Side-chain substitutions in a nanobody directed at a bacterial acyl carrier protein

The starting design is a nanobody (VHH) modelled against a bacterial acyl carrier protein, on a largely helical surface where hydrophobic residues lie beside acidic ones. All structures and binding effects described here are computed, and only experiment could confirm them.

Target sequence: MEDRDISTGERVVTVVQRLVEERAITRPFSQDDTLTEVGLTSLDAVKLVLLVEDEFNIEIPLSELTVANFRSIATISRLVNRLLTQA

Starting nanobody: QVQLQESGGGLVQAGGSLRLSCAASRSIFNVLAMNWYRQPPGMQRELVATIKASGRTNYADSVKGRFTISRDRARNTVYLQMNSLKPEDTGVYYCNALAAGSGFMDTEDYWGQGTQVTVSS

In silico complex, binder last:
Amino acid sequence: MEDRDISTGERVVTVVQRLVEERAITRPFSQDDTLTEVGLTSLDAVKLVLLVEDEFNIEIPLSELTVANFRSIATISRLVNRLLTQA
Amino acid sequence: QVQLQESGGGLVQAGGSLRLSCAASRSIFNVLAMNWYRQPPGMQRELVATIKASGRTNYADSVKGRFTISRDRARNTVYLQMNSLKPEDTGVYYCNALAAGSGFMDTEDYWGQGTQVTVSS
Repeated sequence: MEDRDISTGERVVTVVQRLVEERAITRPFSQDDTLTEVGLTSLDAVKLVLLVEDEFNIEIPLSELTVANFRSIATISRLVNRLLTQA
Repeated sequence: QVQLQESGGGLVQAGGSLRLSCAASRSIFNVLAMNWYRQPPGMQRELVATIKASGRTNYADSVKGRFTISRDRARNTVYLQMNSLKPEDTGVYYCNALAAGSGFMDTEDYWGQGTQVTVSS
């Protein structure tokens, strides 16, 4: 089943929504919004990495744990799609 | 902000074992990963082993089956158990923490001072 492109963003939204709900953040956001502007903290970043790896059953290389790759839902989705393609 | 101190290095004969320890000044479950690197004489530093916050581990091919990374959260300590040591394992071993920085996904590397491992033939 090929759901890498279409559903990846929605699965990342679900992960981010979990963190947002834990922080009681009520501000609406889009897939292109910068996650730091949404209100997520450095501790949320650690948790987000863990949740993304679990959601997609992937190993994110240390070199990919960057501001650029985790800036938004859209950039996380592109990273995930790239890693799934390389597997 | 994270201070790391390695211990457990030394001189050992080929086939022997050593256990390295890395004590951290802060809780090690607040970092993205804890790593062991090594720098052989006259060569570039290379990644040896990783333990991620999730507990997932990874190893360089040259050490798989011989080295084991582990952690003790209560002691804020990461270990590298090194078995079946070879002369080519000789080098300075560095503990590294890949930590979350002050902002979201700002990452910072913290390094220990290193501990010498010498494996004689």

Residues are numbered sequentially along each chain, without an antibody numbering scheme. In CDR3, Phe104 lies among the target's Leu35, Thr36, Leu40, Thr41, Ala45 and Phe70, with Met105 on neighbouring hydrophobic surface, Leu98 against target Leu62 and Ala100 against target Ser42. Leu32 of CDR1 meets target Val46. In CDR2, Thr50 and Ala53 touch target Leu62 and Leu50 respectively, while Lys52 forms salt bridges with target Glu53 and Glu59 and a hydrogen bond to the Ile60 backbone. Each round makes one substitution in the baseline, the best design so far.

1. F104W, in CDR3, is predicted to strengthen binding and becomes the baseline. Tryptophan keeps most of the phenylalanine's packing, reaches target Leu48, and trades packing against target Phe70 for a hydrogen bond to its backbone. The larger ring, with its NH donor, probably suits this site better. Nearby, binder Gly101 gains a backbone hydrogen bond to target Ser42, while binder Met105 leaves target Ala45 and Val49.

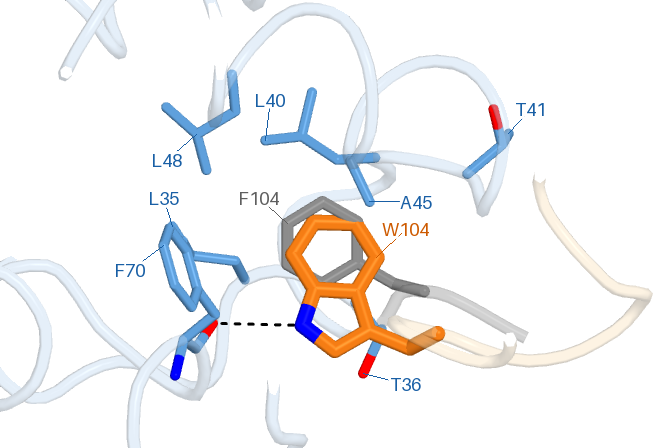
F104W among target Leu35, Thr36, Leu40, Thr41, Ala45, Leu48 and Phe70, with the old side chain gray, the new one orange and target residues blue. Here and below, any dashes link polar atoms that lie close in one sampled model; some don't hold up in repeat predictions, and the text doesn't count them.

2. L98P, also in CDR3, is predicted to weaken binding severely. Leucine rests against target Leu62, whereas the proline variant cannot be placed reliably on the target. Lost hydrophobic reach or a constrained backbone could be responsible.

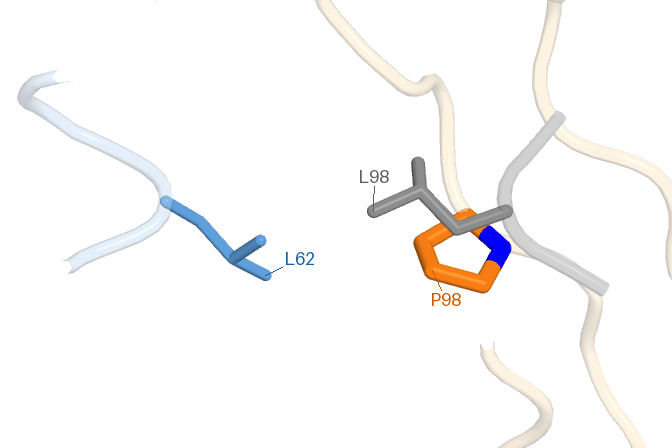
L98P near target Leu62, with the variant overlaid on the earlier pose.

3. A100R is predicted to weaken binding. In the baseline this CDR3 alanine only grazes target Ser42, Leu43 and Val46. A long, charged side chain may fit poorly there, but the variant yields no dependable pose to show it.

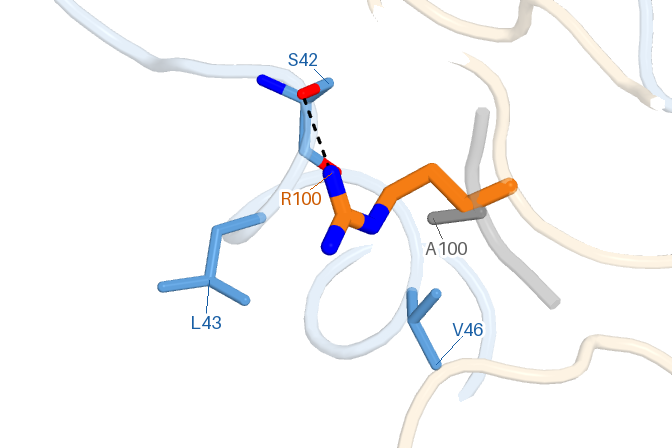
A100R beside target Ser42, Leu43 and Val46.

4. S102I, in CDR3, leaves predicted binding essentially unchanged, and the baseline stands. Serine brushes target Ser42, while isoleucine hydrogen-bonds to it through the main chain, which makes no use of the added hydrophobic bulk.

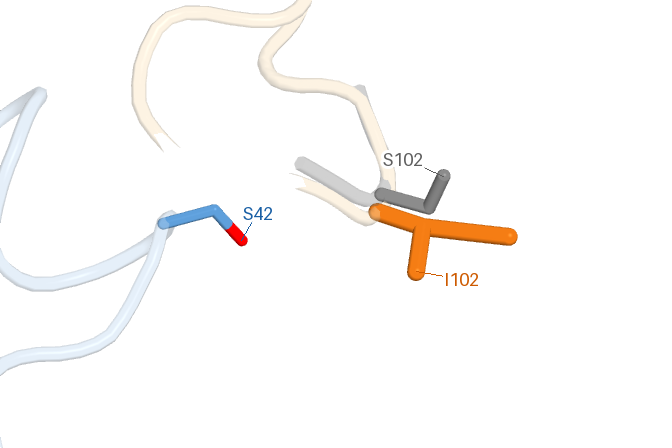
S102I next to target Ser42.

5. With L98S, binding is predicted to weaken sharply. A small, polar side chain replaces the leucine that meets target Leu62, and the pose is again uncertain. Since serine lacks proline's rigidity, the loss of leucine's bulk is the likelier common cause.

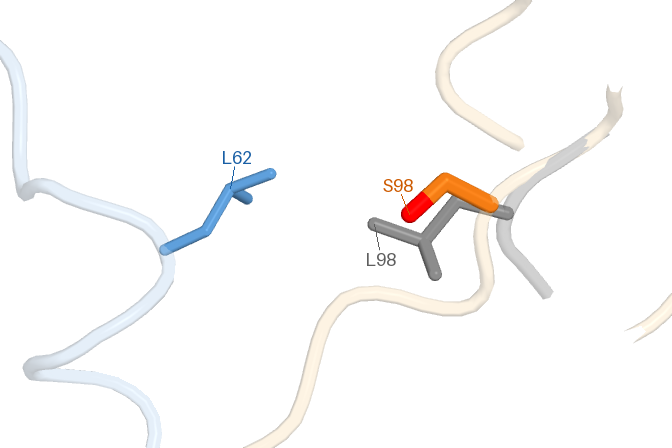
L98S near target Leu62, superimposed on the earlier pose.

6. L32F, in CDR1, is predicted to strengthen binding and joins Trp104 in the baseline. Leucine contacts target Val46 and Leu65; phenylalanine keeps both and extends to Ala45 and Val49, which binder Met105 left in round 1. The broad ring appears to cover this nonpolar patch more completely. Binder Ser102 also gains a backbone hydrogen bond to target Ser42.

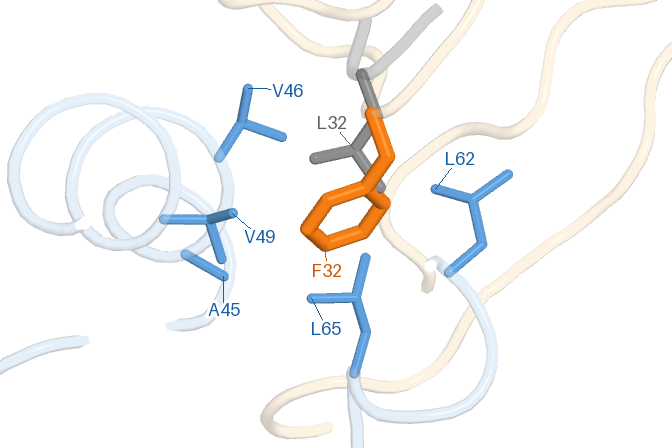
L32F with target Ala45, Val46, Val49, Leu62 and Leu65.

7. K52Y, in CDR2, is predicted to weaken binding greatly. The baseline lysine pairs with target Glu53 and hydrogen-bonds to the Ile60 backbone. Tyrosine gives up both for a hydrogen bond to target Glu59 and packing against Glu59 and Leu62, and binder Ser102 loses its bond to target Ser42. Neutral contacts seem a poor replacement for positive charge at this acidic site.

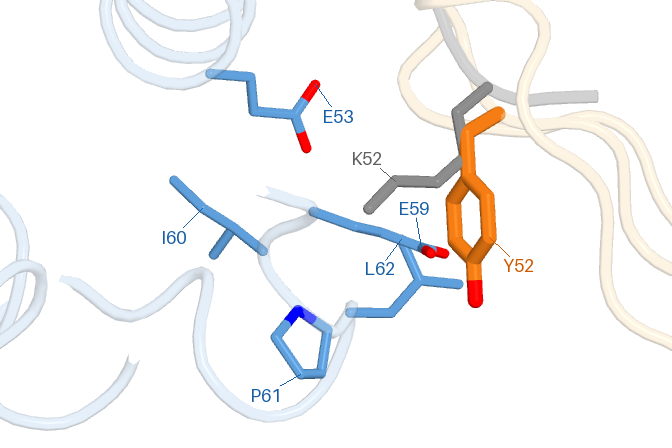
K52Y with target Glu53, Glu59, Ile60, Pro61 and Leu62.

8. S102P has little predicted effect on binding and is not retained. The main-chain bond to target Ser42 survives. Elsewhere, binder Arg56 exchanges a hydrogen bond to target Asn57 for a salt bridge with Glu59, and binder Ala33 leaves target Leu62, with no net benefit.

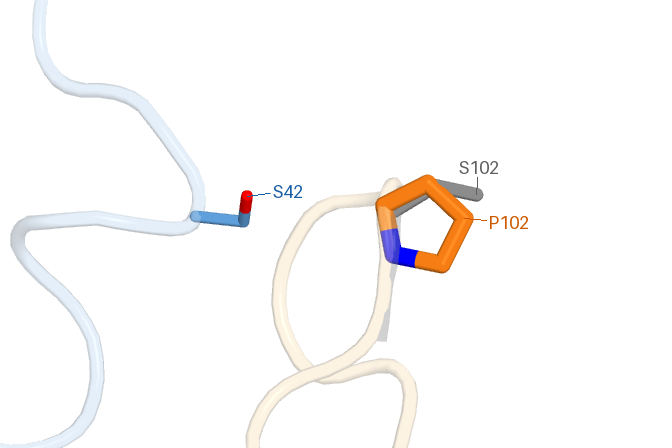
S102P beside target Ser42.

9. A large weakening of binding is predicted for L98G. Glycine removes the side chain that touches target Leu62, and no trustworthy pose emerges. Rigid, polar and flexible replacements now fare alike, which points to a need for hydrophobic bulk.

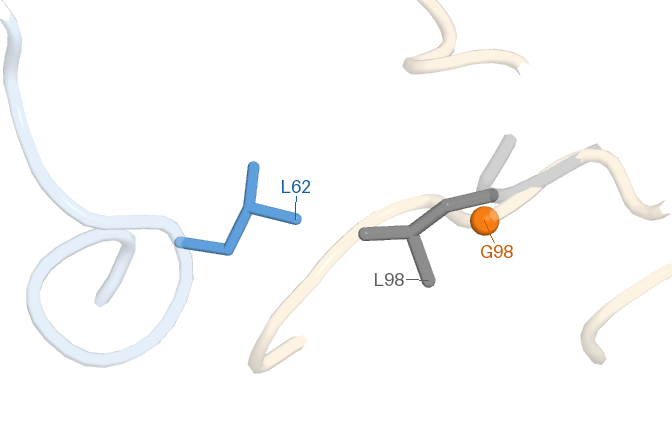
L98G near target Leu62, placed on the earlier pose.

10. G101Q, in CDR3, is predicted to be neutral for binding, so glycine stays. The backbone hydrogen bond to target Ser42 fades to a marginal contact. Binder Arg56 swaps its hydrogen bonds to target Asn57 and Ile58 for a salt bridge with Glu59, while binder Lys52 and Met105 gain packing on target Leu62 and Ala45 respectively. These shifts may offset one another.

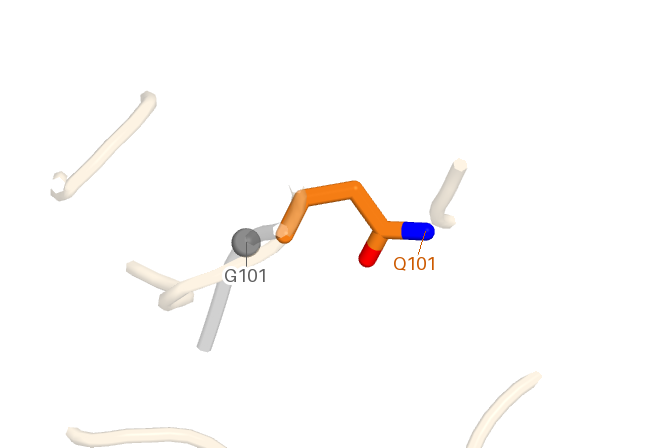
G101Q, with no target residue near enough to be drawn.

11. S102A makes no appreciable difference to predicted binding and is set aside. Alanine only skims target Ser42 where serine made a backbone hydrogen bond, suggesting that this bond contributes little.

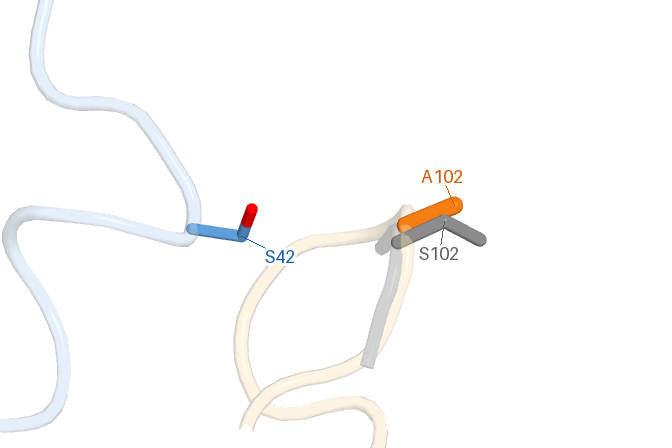
S102A alongside target Ser42.

12. K52R is predicted to strengthen binding and enters the baseline with Phe32 and Trp104. Arginine preserves lysine's links to target Glu53 and the Ile60 backbone, adds a salt bridge with Glu59, and lies against Glu59 and Leu62. Its longer reach and broad guanidinium group plausibly let it engage both carboxylates at once. Binder Met105 meanwhile gains contact with target Ala45 and loses Leu65.

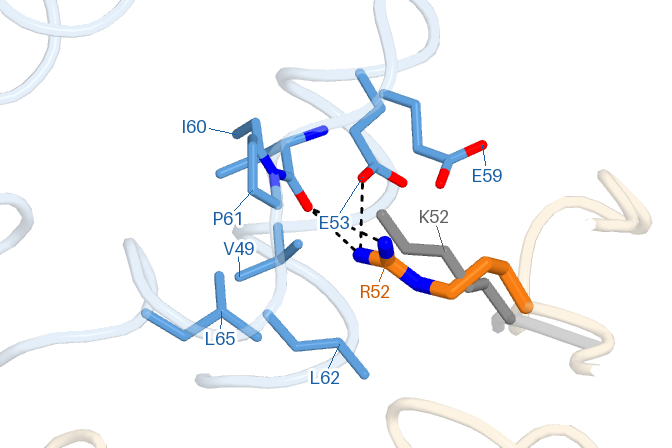
K52R with target Val49, Glu53, Glu59, Ile60, Pro61, Leu62 and Leu65.

13. The reversion F32L is predicted to weaken binding. Leucine still reaches target Val46, Val49 and Leu65 but misses Ala45, and binder Arg56 loses its hydrogen bonds to target Asn57 and Ile58. New packing by binder Ala100 and Met105 does not compensate. The aromatic ring is thus favored with either lysine or arginine at binder position 52.

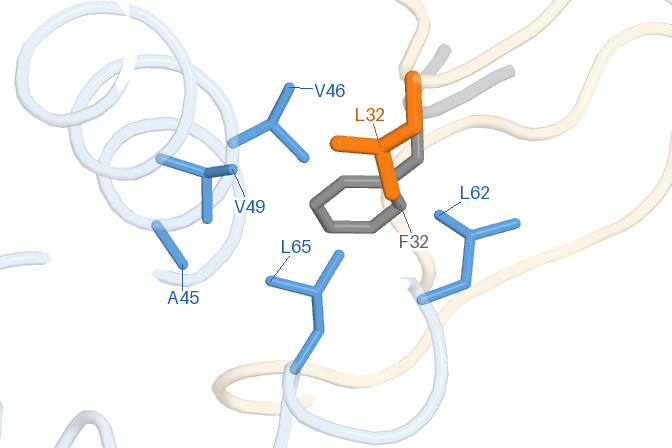
F32L with target Ala45, Val46, Val49, Leu62 and Leu65.

14. Predicted binding holds steady with L98F, and leucine is kept. Phenylalanine maintains the contact with target Leu62, and binder Met105 regains target Leu65. The position seems to accept either large hydrophobic side chain.

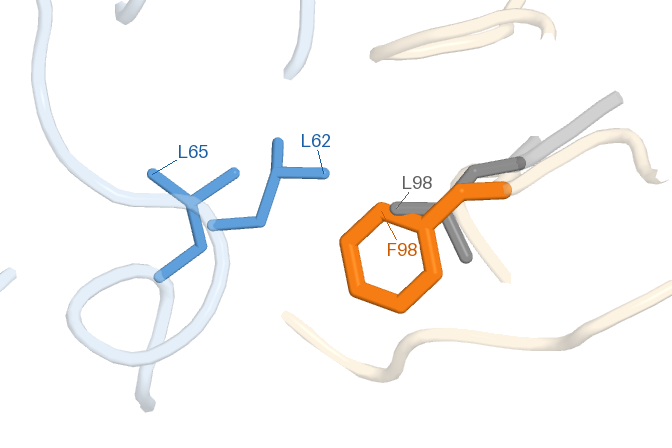
L98F beside target Leu62 and Leu65.

15. R52L is predicted to weaken binding substantially. Leucine retains contact with target Leu62 but loses the salt bridges to Glu53 and Glu59 and the bond to the Ile60 backbone. Binder Leu98 also leaves target Leu62. Packing gained by binder Ala53 and Met105 apparently cannot replace the charged interactions.

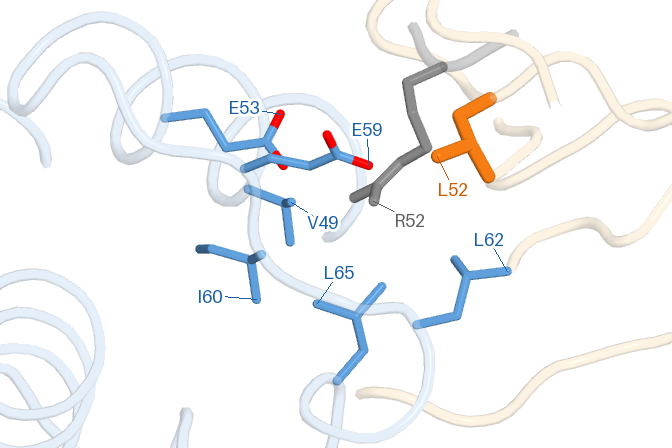
R52L with target Val49, Glu53, Glu59, Ile60, Leu62 and Leu65.

16. S102K barely alters predicted binding and is not carried forward. Lysine makes the same main-chain bond to target Ser42 as serine. With branched, cyclic, small and charged residues all tolerated, this side chain appears to matter little.

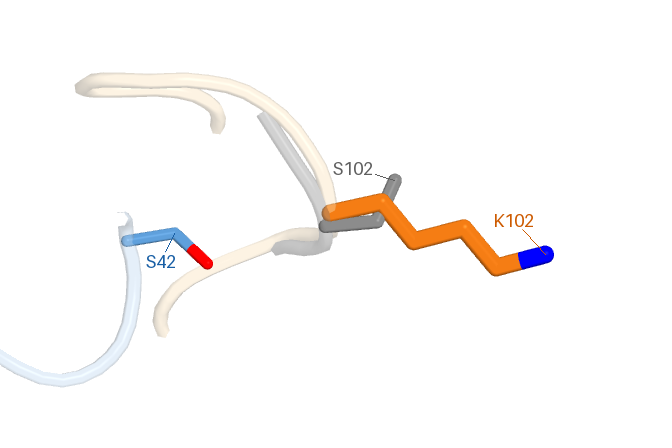
S102K next to target Ser42.

17. S54T, in CDR2, is predicted to weaken binding. Threonine presses against target Leu50 and Glu53, which serine scarcely reaches, while binder Met105 exchanges target Ala45 for Leu65. The contacts do not clearly explain the loss, though the added methyl group may crowd the acidic site.

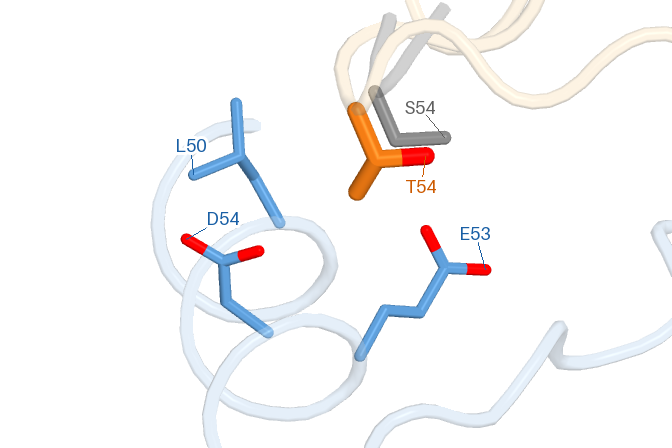
S54T beside target Leu50, Glu53 and Asp54.

18. For R52I, binding is predicted to weaken steeply. Isoleucine makes only a glancing contact with target Glu53, forfeiting arginine's salt bridges, hydrogen bond and packing. Binder Arg56 shifts its packing from target Glu59 to Asn57, and binder Gly101 loses its bond to target Ser42. As with tyrosine and leucine, the missing charge is the probable cause.

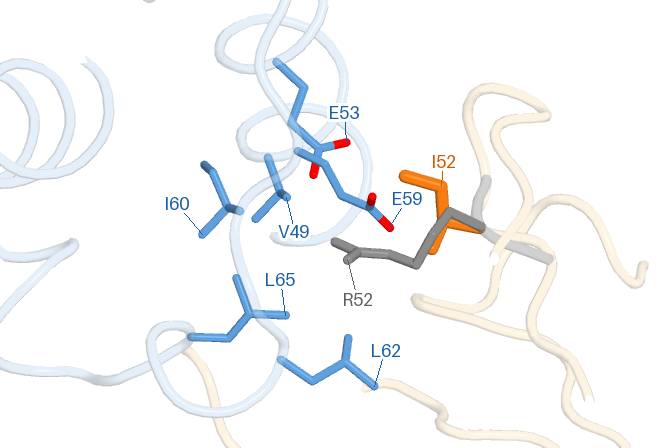
R52I with target Val49, Glu53, Glu59, Ile60, Leu62 and Leu65.

The best design is the baseline from round 12, carrying F104W, L32F and K52R. It is predicted to bind much more strongly than the starting nanobody, although confidence in its modelled interface is only moderate.

Final nanobody: QVQLQESGGGLVQAGGSLRLSCAASRSIFNVFAMNWYRQPPGMQRELVATIRASGRTNYADSVKGRFTISRDRARNTVYLQMNSLKPEDTGVYYCNALAAGSGWMDTEDYWGQGTQVTVSS

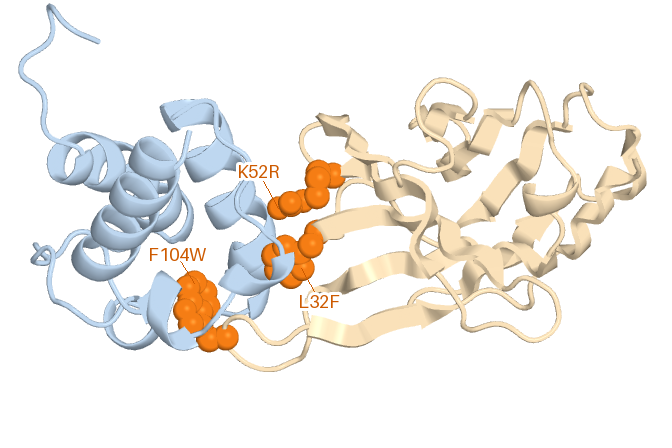
The final complex, with the target pale blue, the binder pale orange and the side chains that differ from the start shown as orange spheres.

The predictions favor a binder that covers this target's hydrophobic surface with large side chains and meets its acidic site with a positive charge. Tryptophan suits binder position 104, where it nestles among target Leu35, Leu40, Ala45, Leu48 and Val67 and hydrogen-bonds to the Phe70 backbone. Phenylalanine at binder position 32 spans target Ala45, Val46, Val49 and Leu65, and position 98 calls for leucine or phenylalanine against target Leu62. Position 52 needs a basic residue, preferably arginine, to engage target Glu53, Glu59 and the Ile60 backbone. Binder Arg56, Asn58 and Met105 also contact the target but remain untested, while position 102 is permissive and position 101 tolerates glutamine. The predictions argue most strongly against uncharged residues at 52 and against glycine, serine or proline at 98, and less strongly against arginine at 100, threonine at 54 and a return to leucine at 32.